# Substitutions in a minibinder against a bacterial core-binding (CB) domain-containing protein

Target, a bacterial core-binding (CB) domain-containing protein: MAKPPKKLMEQVQDIIRLKHYSYSTEKTYISWIRRYIFFHDKRHPKDMGVDEVEAFLTHLAVQEKVSASTQNQAFNALLFLYREVLNIDLGQGINAKRAKTTRYH

Starting binder: SSEEARDVFREAIIKALFRLRLGGPSIEEIEKTRQELIDQYPPELKNDPELMRQLRRDLRAVKRQAKAEKKAAEKAAQ

Backbone model:
């Protein structure tokens, strides 16, 4: 099975440090991002999207029974990953797809 | 079972909250979502007050995040 590329986690760390986040935030974000990747069979986050983030957050709440505060930490870490590291807007992708499918049929 | 009904309802909450956070919700959208979740509340759980308090806390967190993102967007635009 492929592991997440070391370059991705180095990119995450570099951007966290560039933005002057605390070491505690750095550790927390890296931990959540690694868990998210391993949860999805080590797929690269650039090849995942809204459905995969939703599935991971649902798993945390239903299976691991984490608090709302803990789930919010996970959400913020993943939002940082997509917005700040990968430059992907998860919300726009969904809206664009739904608009295109309604013309015929 | 009550445990299965609880898990199903928690899943509905998580999905709804996630979509709210991605969309940058208005107060109207948050209230609509709250009402939809209350309408889906399983009668097997007999209006468990702890679960309703948790739902309220979750919605408050969404509202707080939406407010912070709006403020950050306004500062970046200046």
């Amino acid at each position: 099975m492929a592991k997440p590329p070391k370059k991705l986690m180095e990119q995450v760390q570099d951007i966290i440090r560039l933005k002057h986040y605390s070491y505690s935030t750095e550790k927390t974000y890296i931990s959540w991002i690694r868990r998210y990747i391993f949860f999805h069979d080590k797929r690269h986050p650039k090849d995942m999207g809204v459905d995969e983030v939703e599935a991971f957050l649902t798993h945390l709440a239903v299976q691991e029974k984490v608090s709302a505060s803990t789930q919010n930490q996970a959400f913020n870490a993943l939002l940082f990953l997509y917005r700040e590291v990968l430059n992907i807007d998860l919300g726009q992708g969904i809206n664009a797809k739904r608009a295109k499918t309604t013309r015929y049929h | 079972s009550s445990e299965e009904a609880r898990d199903v309802f928690r899943e509905a909450i998580i999905k709804a909250l996630f979509r709210l956070r991605l969309g940058g919700p208005s107060i109207e959208e948050i209230e609509k979502t709250r009402q939809e979740l209350i309408d889906q509340y399983p009668p097997e759980l007999k209006n468990d007050p702890e679960l309703m308090r948790q739902l309220r806390r979750d919605l408050r967190a969404v509202k707080r995040q939406a407010k912070a993102e709006k403020k950050a967007a306004e500062k970046a635009a200046q």

All structures and binding outcomes below were predicted by a model rather than measured.

## I14V/R21H

This mutant changed Ile14 and Arg21 in helix 1 of the starting binder, which had no reliable placement on the target and so no assignable contacts. Once I14V/R21H was introduced, predicted binding became weaker. The mutant could not be placed either, leaving the drop unexplained.

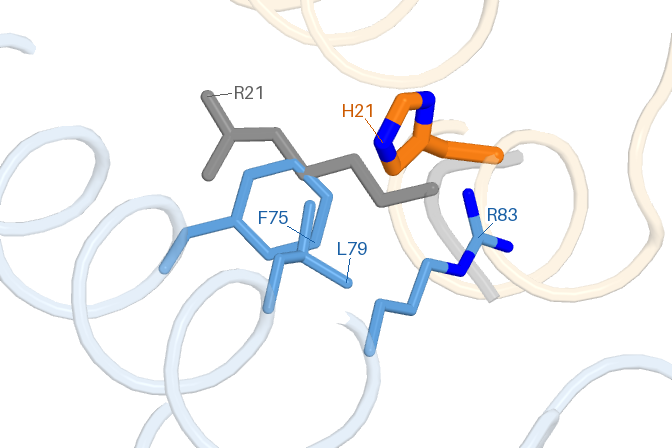
R21H near target Phe75, Leu79 and Arg83, with the old binder overlaid on the new pose (old side chain gray, new one orange, target residues blue). The close-ups each come from a single predicted structure, whose polar contacts are dashed; the text goes by what most predictions agree on, which may be fewer bonds.

## I14Q/F18K/R21L

These substitutions replaced binder Ile14, Phe18 and Arg21, all in helix 1 and without known partners. The predicted verdict on I14Q/F18K/R21L was unfavorable relative to the start. No clear binding mode emerged, though making two hydrophobic side chains polar may have removed surface suited to burial.

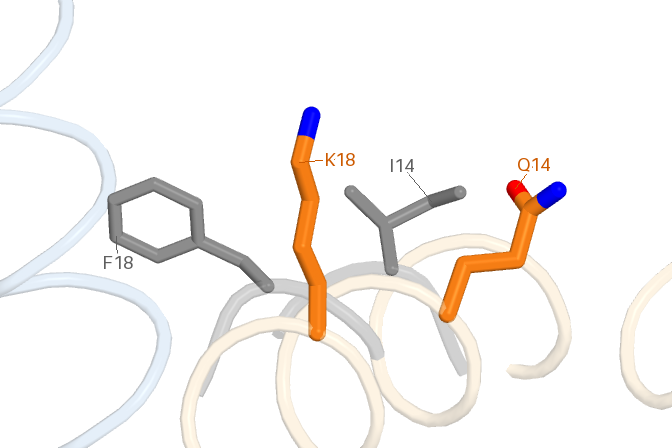
F18K and I14Q, with the old binder overlaid on the new pose and no target residue near enough to draw.

## I14V/R21F/E69L

Binder Ile14 and Arg21 changed alongside Glu69 in helix 3, all with undefined contacts. The I14V/R21F/E69L mutant showed poorer predicted binding than the start. Its placement stayed uncertain, so contacts offered no explanation.

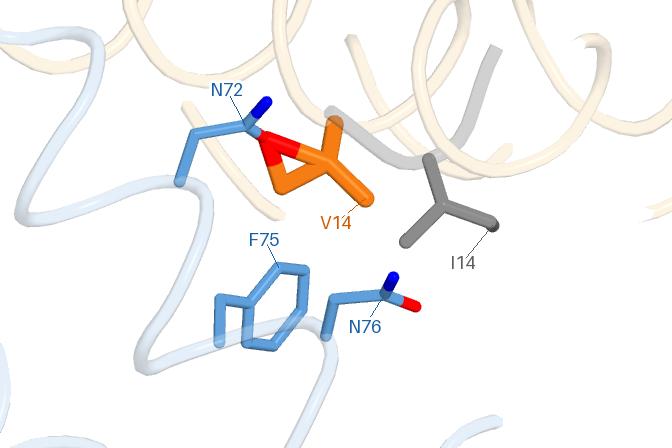
I14V near target Asn72, Phe75 and Asn76, with the old binder overlaid on the new pose.

## D7M/K15H/E69P

This mutant replaced binder Asp7, Lys15 and Glu69, none with an established partner. For D7M/K15H/E69P, binding was expected to be weaker than the starting design's. The complex remained ill-defined. Proline lacks the backbone NH used in helical hydrogen bonds and may have disturbed helix 3, but it was not tested alone.

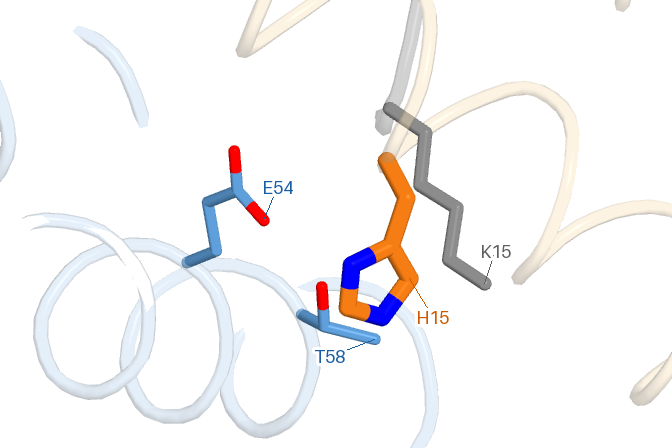
K15H with target Glu54 and Thr58.

## G24P/D58H

Binder Gly24 sat in a loop and Asp58 in helix 3, neither with assignable contacts. Judged against the start, G24P/D58H conferred greatly improved predicted binding and became the best design so far.

The binder now adopted a defined position. Its His58 rested against target Ala68 and Gln71, while Pro24 grazed target Asn95. Histidine may suit that uncharged patch better than a carboxylate, which is costly to strip of water, and proline may have stiffened the loop. Either or both could account for the gain.

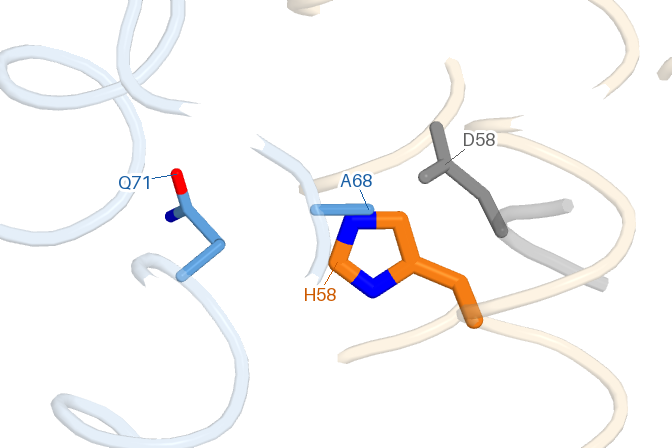
D58H with target Ala68 and Gln71.

## R21V/H58F

In the G24P/D58H design, binder Arg21 hydrogen-bonded to target Asn72 and Asn76 and lay against Phe75, while binder His58 met target Ala68 and Gln71. The predicted effect of R21V/H58F was severely detrimental, and the pair was dropped.

The binder lost its defined position. Valine has neither arginine's reach nor its hydrogen-bond donors, and phenylalanine lacks histidine's ring nitrogens, so lost polar character at either site may have contributed.

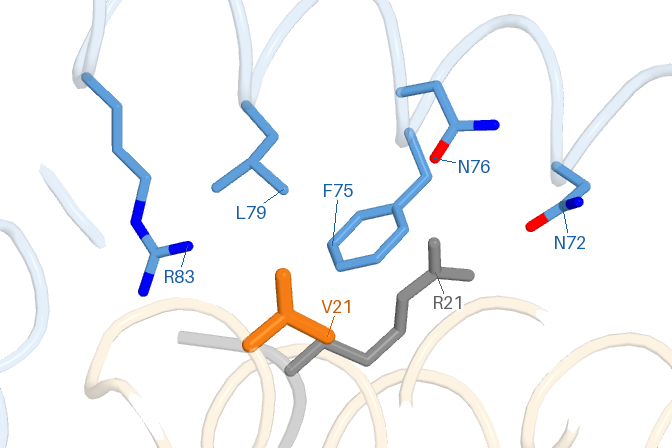
R21V with target Asn72, Phe75, Asn76, Leu79 and Arg83.

## P25I/A61F

Binder Pro25, in the loop, had no lasting target contact, and binder Ala61 in helix 3 only brushed target Asn72. Once P25I/A61F was added to G24P/D58H, predicted binding became tighter, making this the best design so far.

The new Phe61 lay across target Ala68, Ser69 and Asn72, while binder Ile25 found no regular partner. The ring probably covered a stretch of small and polar side chains that a methyl group could hardly reach, although an effect through the loop could not be excluded.

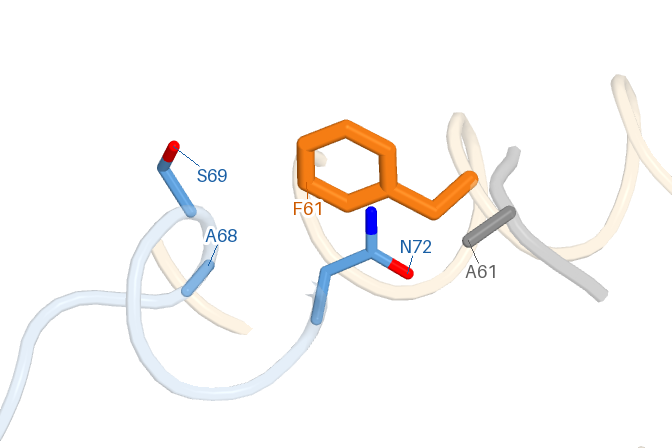
A61F with target Ala68, Ser69 and Asn72.

## R57V/H58N

In binder helix 3, Arg57 leaned on target Ala68, and His58 on target Ala68 and Gln71. The computed verdict on R57V/H58N was unfavorable against the best design so far.

Val57 still reached target Ala68, but Asn58 only skimmed target Ala68 and Gln71, and binder Phe61 lost its contact with that alanine. The smaller side chains seem to have loosened the fit of helix 3, including at an unchanged neighbor.

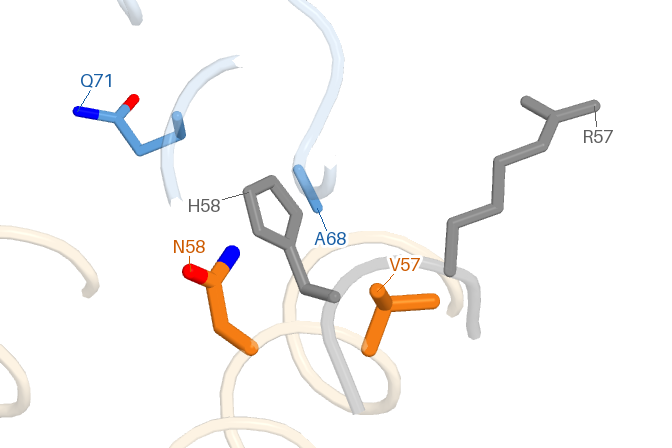
H58N and R57V with target Ala68 and Gln71.

## R10L/R21I

Binder Arg10 in helix 1 touched target Ala61 and Lys65, putting two positive charges close together. Binder Arg21 engaged target Asn72, Phe75 and Asn76. The R10L/R21I mutant showed much poorer modelled binding and was not kept.

Leu10 only grazed target Ala61 and Val62, and Ile21 retained target Phe75 without the hydrogen bonds. Elsewhere in the binder, Ile14 traded target Gln71 for Thr58, Lys15 gained a salt bridge to target Glu54, Leu17 reached target Phe75, and Phe61 left target Ala68 and Ser69. The new contacts apparently could not offset those lost.

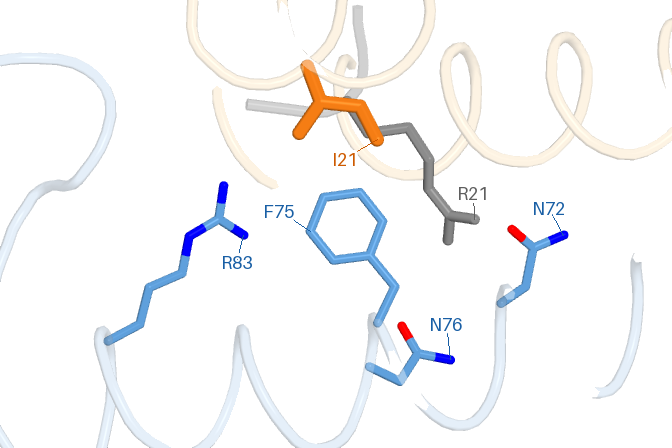
R21I with target Asn72, Phe75, Asn76 and Arg83.

## K15G/R57H

Binder Lys15 lay against target Glu54, and binder Arg57 against target Ala68. For K15G/R57H, binding was expected to be far weaker than that of the best design so far. No dependable complex was obtained. Glycine removes the side chain and tends to destabilize helices, a plausible cause, though His57 may have contributed.

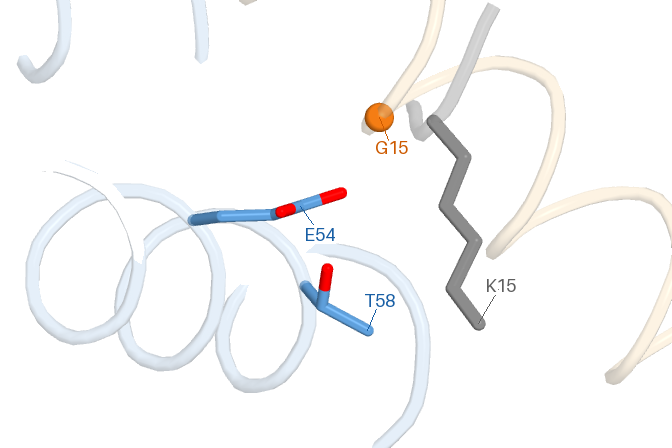
K15G with target Glu54 and Thr58.

## R10A/S26T/A68K

Binder Arg10 still touched target Ala61 and the like-charged Lys65. The binder's Ser26 (loop) and Ala68 (helix 3) had no consistent partners. Judged against the best design so far, R10A/S26T/A68K conferred improved predicted binding, and all three substitutions were carried forward.

Ala10 just brushed target Val62, and binder Thr26 and Lys68 made no lasting contact. However, binder Ile14, Leu17 and Arg21 gained contacts with target Thr58, Phe75 and Leu79, respectively. Removing a bulky, repelling side chain may have let helix 1 settle, though R10A was not isolated. R10L had removed the same charge, but any benefit there could have been masked by the loss of Arg21.

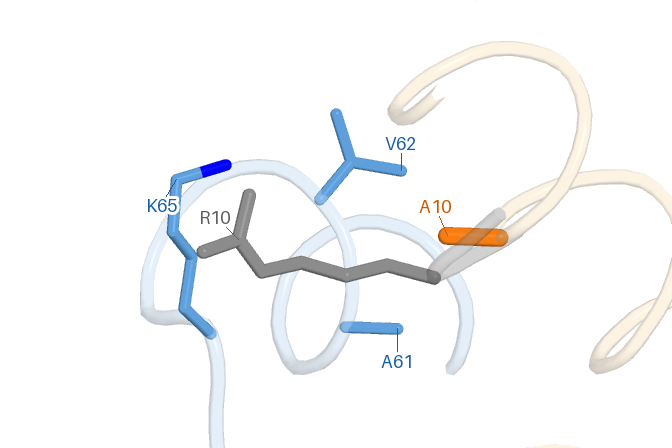
R10A with target Ala61, Val62 and Lys65.

## D7L/F18H/L20Q

Binder Asp7 touched target Val62, and binder Leu20 had no regular partner. Binder Phe18 nestled among target Val50, Val53, Glu54, Leu57 and Phe75. The computed effect of D7L/F18H/L20Q was strongly detrimental, and the mutant was discarded.

It could not be placed reliably. A smaller, polar ring probably suited the largely hydrophobic site around position 18 poorly, although the other substitutions clouded the attribution.

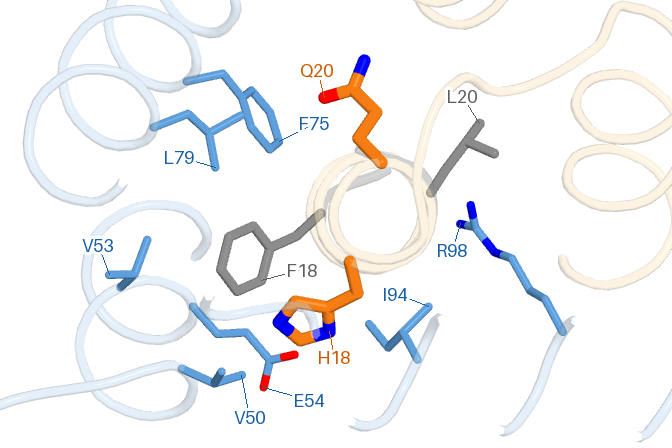
F18H and L20Q overlaid on the earlier pose, with target residues including Val50, Val53, Glu54 and Phe75.

## E3D/F18V

Binder Glu3 in helix 1 formed a salt bridge with target Lys65, while binder Phe18 occupied its hydrophobic site. Once E3D/F18V was introduced, predicted binding became far weaker than that of the best design so far.

Asp3 lost the bridge, and Val18 kept target Glu54 and Phe75 but missed Val50, Val53 and Leu57. The charge at position 3 and the hydrophobic character at 18 were preserved, so insufficient reach was the likely problem.

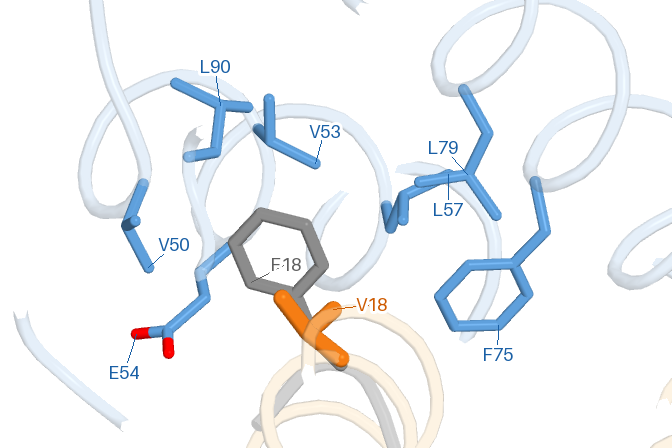
F18V with target residues including Val50, Val53, Glu54, Leu57 and Phe75.

## L17Y/F18R

Binder Leu17 and Phe18 both touched target Phe75, with Phe18 extending to target Val50, Val53, Glu54 and Leu57. The predicted verdict on L17Y/F18R was heavily unfavorable, so neither was retained.

No clear binding mode survived. Burying arginine's charge was probably costly even with target Glu54 nearby, and tyrosine may have crowded the interface.

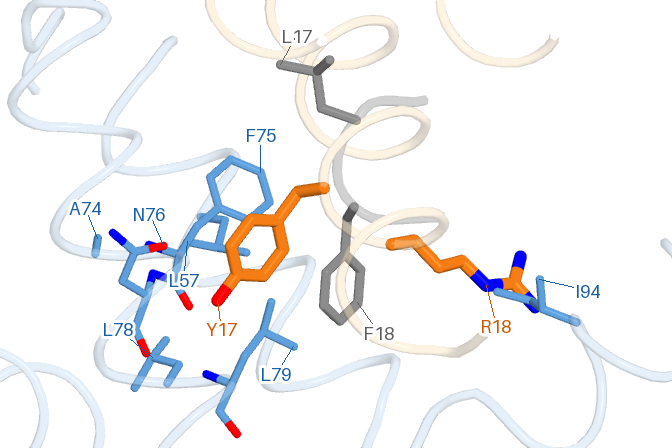
F18R and L17Y overlaid on the earlier pose, with target residues including Leu57, Phe75, Leu78 and Leu79.

## F18L/R21Q

Binder Phe18 filled its site beside target Phe75. Binder Arg21 hydrogen-bonded to target Asn72 and Asn76, lay along Phe75 and Leu79, and made a backbone hydrogen bond with Arg83. The F18L/R21Q mutant showed much poorer predicted binding than the best design so far.

Its position was uncertain. Leucine is hydrophobic and glutamine can hydrogen-bond, which suggested that the shape, length or charge of the original residues also mattered.

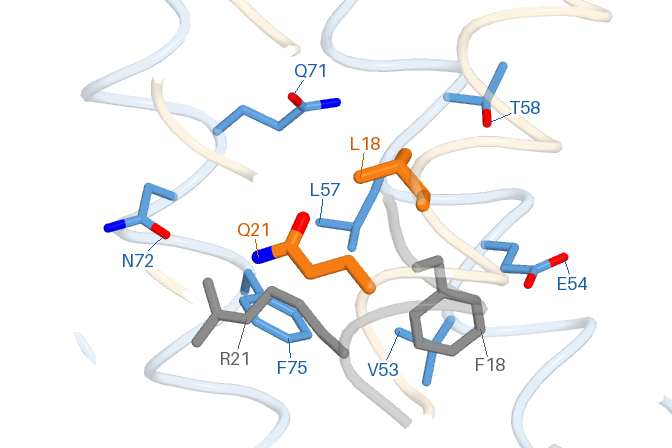
F18L and R21Q with target residues including Val53, Leu57, Asn72 and Phe75.

## L20E/L22Q

Near the end of binder helix 1, Leu20 had no persistent contact, whereas Leu22 touched target Leu90, Gly91 and Ile94 and made a backbone hydrogen bond with Arg83. For L20E/L22Q, binding was expected to be far weaker than that of the best design so far.

The complex became ill-defined. Glutamine probably matched that nonpolar patch poorly. Both mutants that made position 20 polar fared badly, so an indirect role for Leu20 also remained possible.

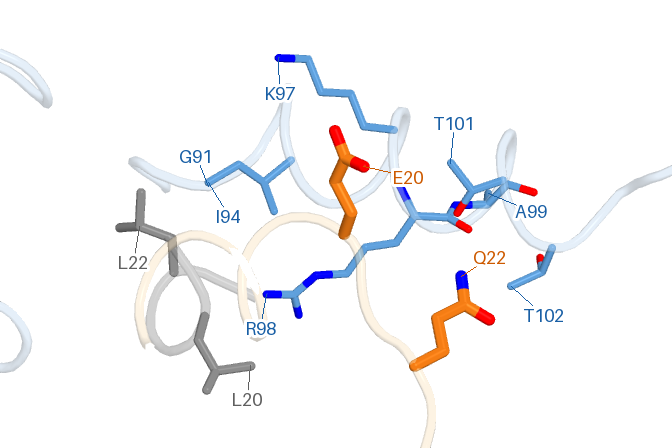
L22Q and L20E overlaid on the earlier pose, with target residues including Gly91, Ile94, Lys97 and Arg98.

## D7I/F61Y

Binder Asp7 rested on target Val62, and binder Phe61 on target Ala68, Ser69 and Asn72. Judged against the best design so far, D7I/F61Y conferred greatly diminished predicted binding.

Ile7 kept target Val62, and Tyr61 kept target Ser69 and Asn72 but lost Ala68. The hydroxyl may have shifted the ring, or Asp7's charge may have mattered, but these modest contact changes did not explain so large a drop.

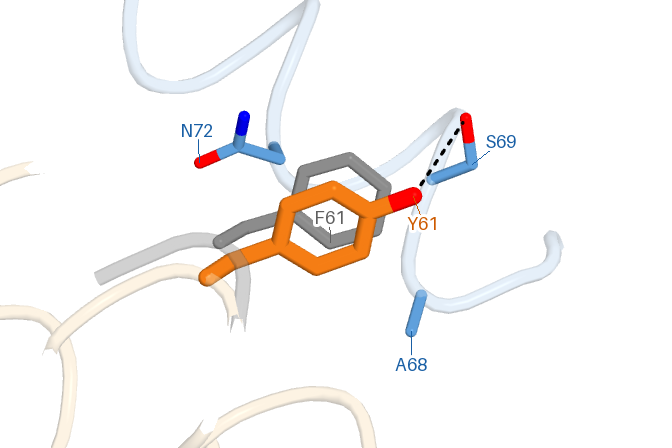
F61Y with target Ala68, Ser69 and Asn72.

## R10A/G24P/P25I/S26T/D58H/A61F/A68K

The best design overall combined these substitutions, with a confidently modelled interface and far better predicted binding than the start.

Final binder: SSEEARDVFAEAIIKALFRLRLGPITIEEIEKTRQELIDQYPPELKNDPELMRQLRRHLRFVKRQAKKEKKAAEKAAQ

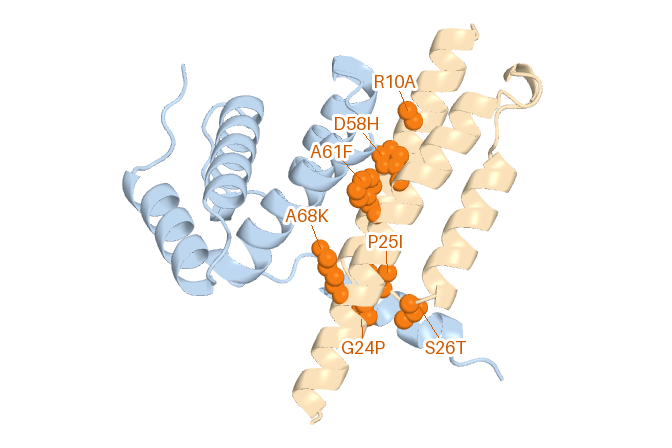
The whole final complex, with the target pale blue, the binder pale orange and side chains that differ from the start as orange spheres.

## What this target wants from a binder

Because substitutions always came in groups, preferences at single positions are inferences. On binder helix 1, the predictions favored a large nonpolar ring at Phe18 for the site lined by target Val50, Val53, Leu57 and Phe75, supported by aliphatic Ile14 and Leu17 on the binder. They also favored the long hydrogen-bond donor Arg21 for target Asn72 and Asn76, and hydrophobic Leu22 for target Leu90 and Ile94.

Near target Lys65, the preferred binder had a long acidic side chain at position 3 and a small neutral one at 10. Its Asp7, Glu11, Lys15 and Arg19 added contacts with target Val62, Thr58, Glu54 and Ile94, respectively. On binder helix 3, the rings of His58 and Phe61 covered target Ala68, Ser69, Gln71 and Asn72, while binder Pro24 may have steadied the loop.

The predictions disfavored mutants that made position 18 smaller or polar, replaced Arg21, His58 or Phe61, shortened Glu3, made Leu20 and Leu22 polar, or put glycine or proline within a helix.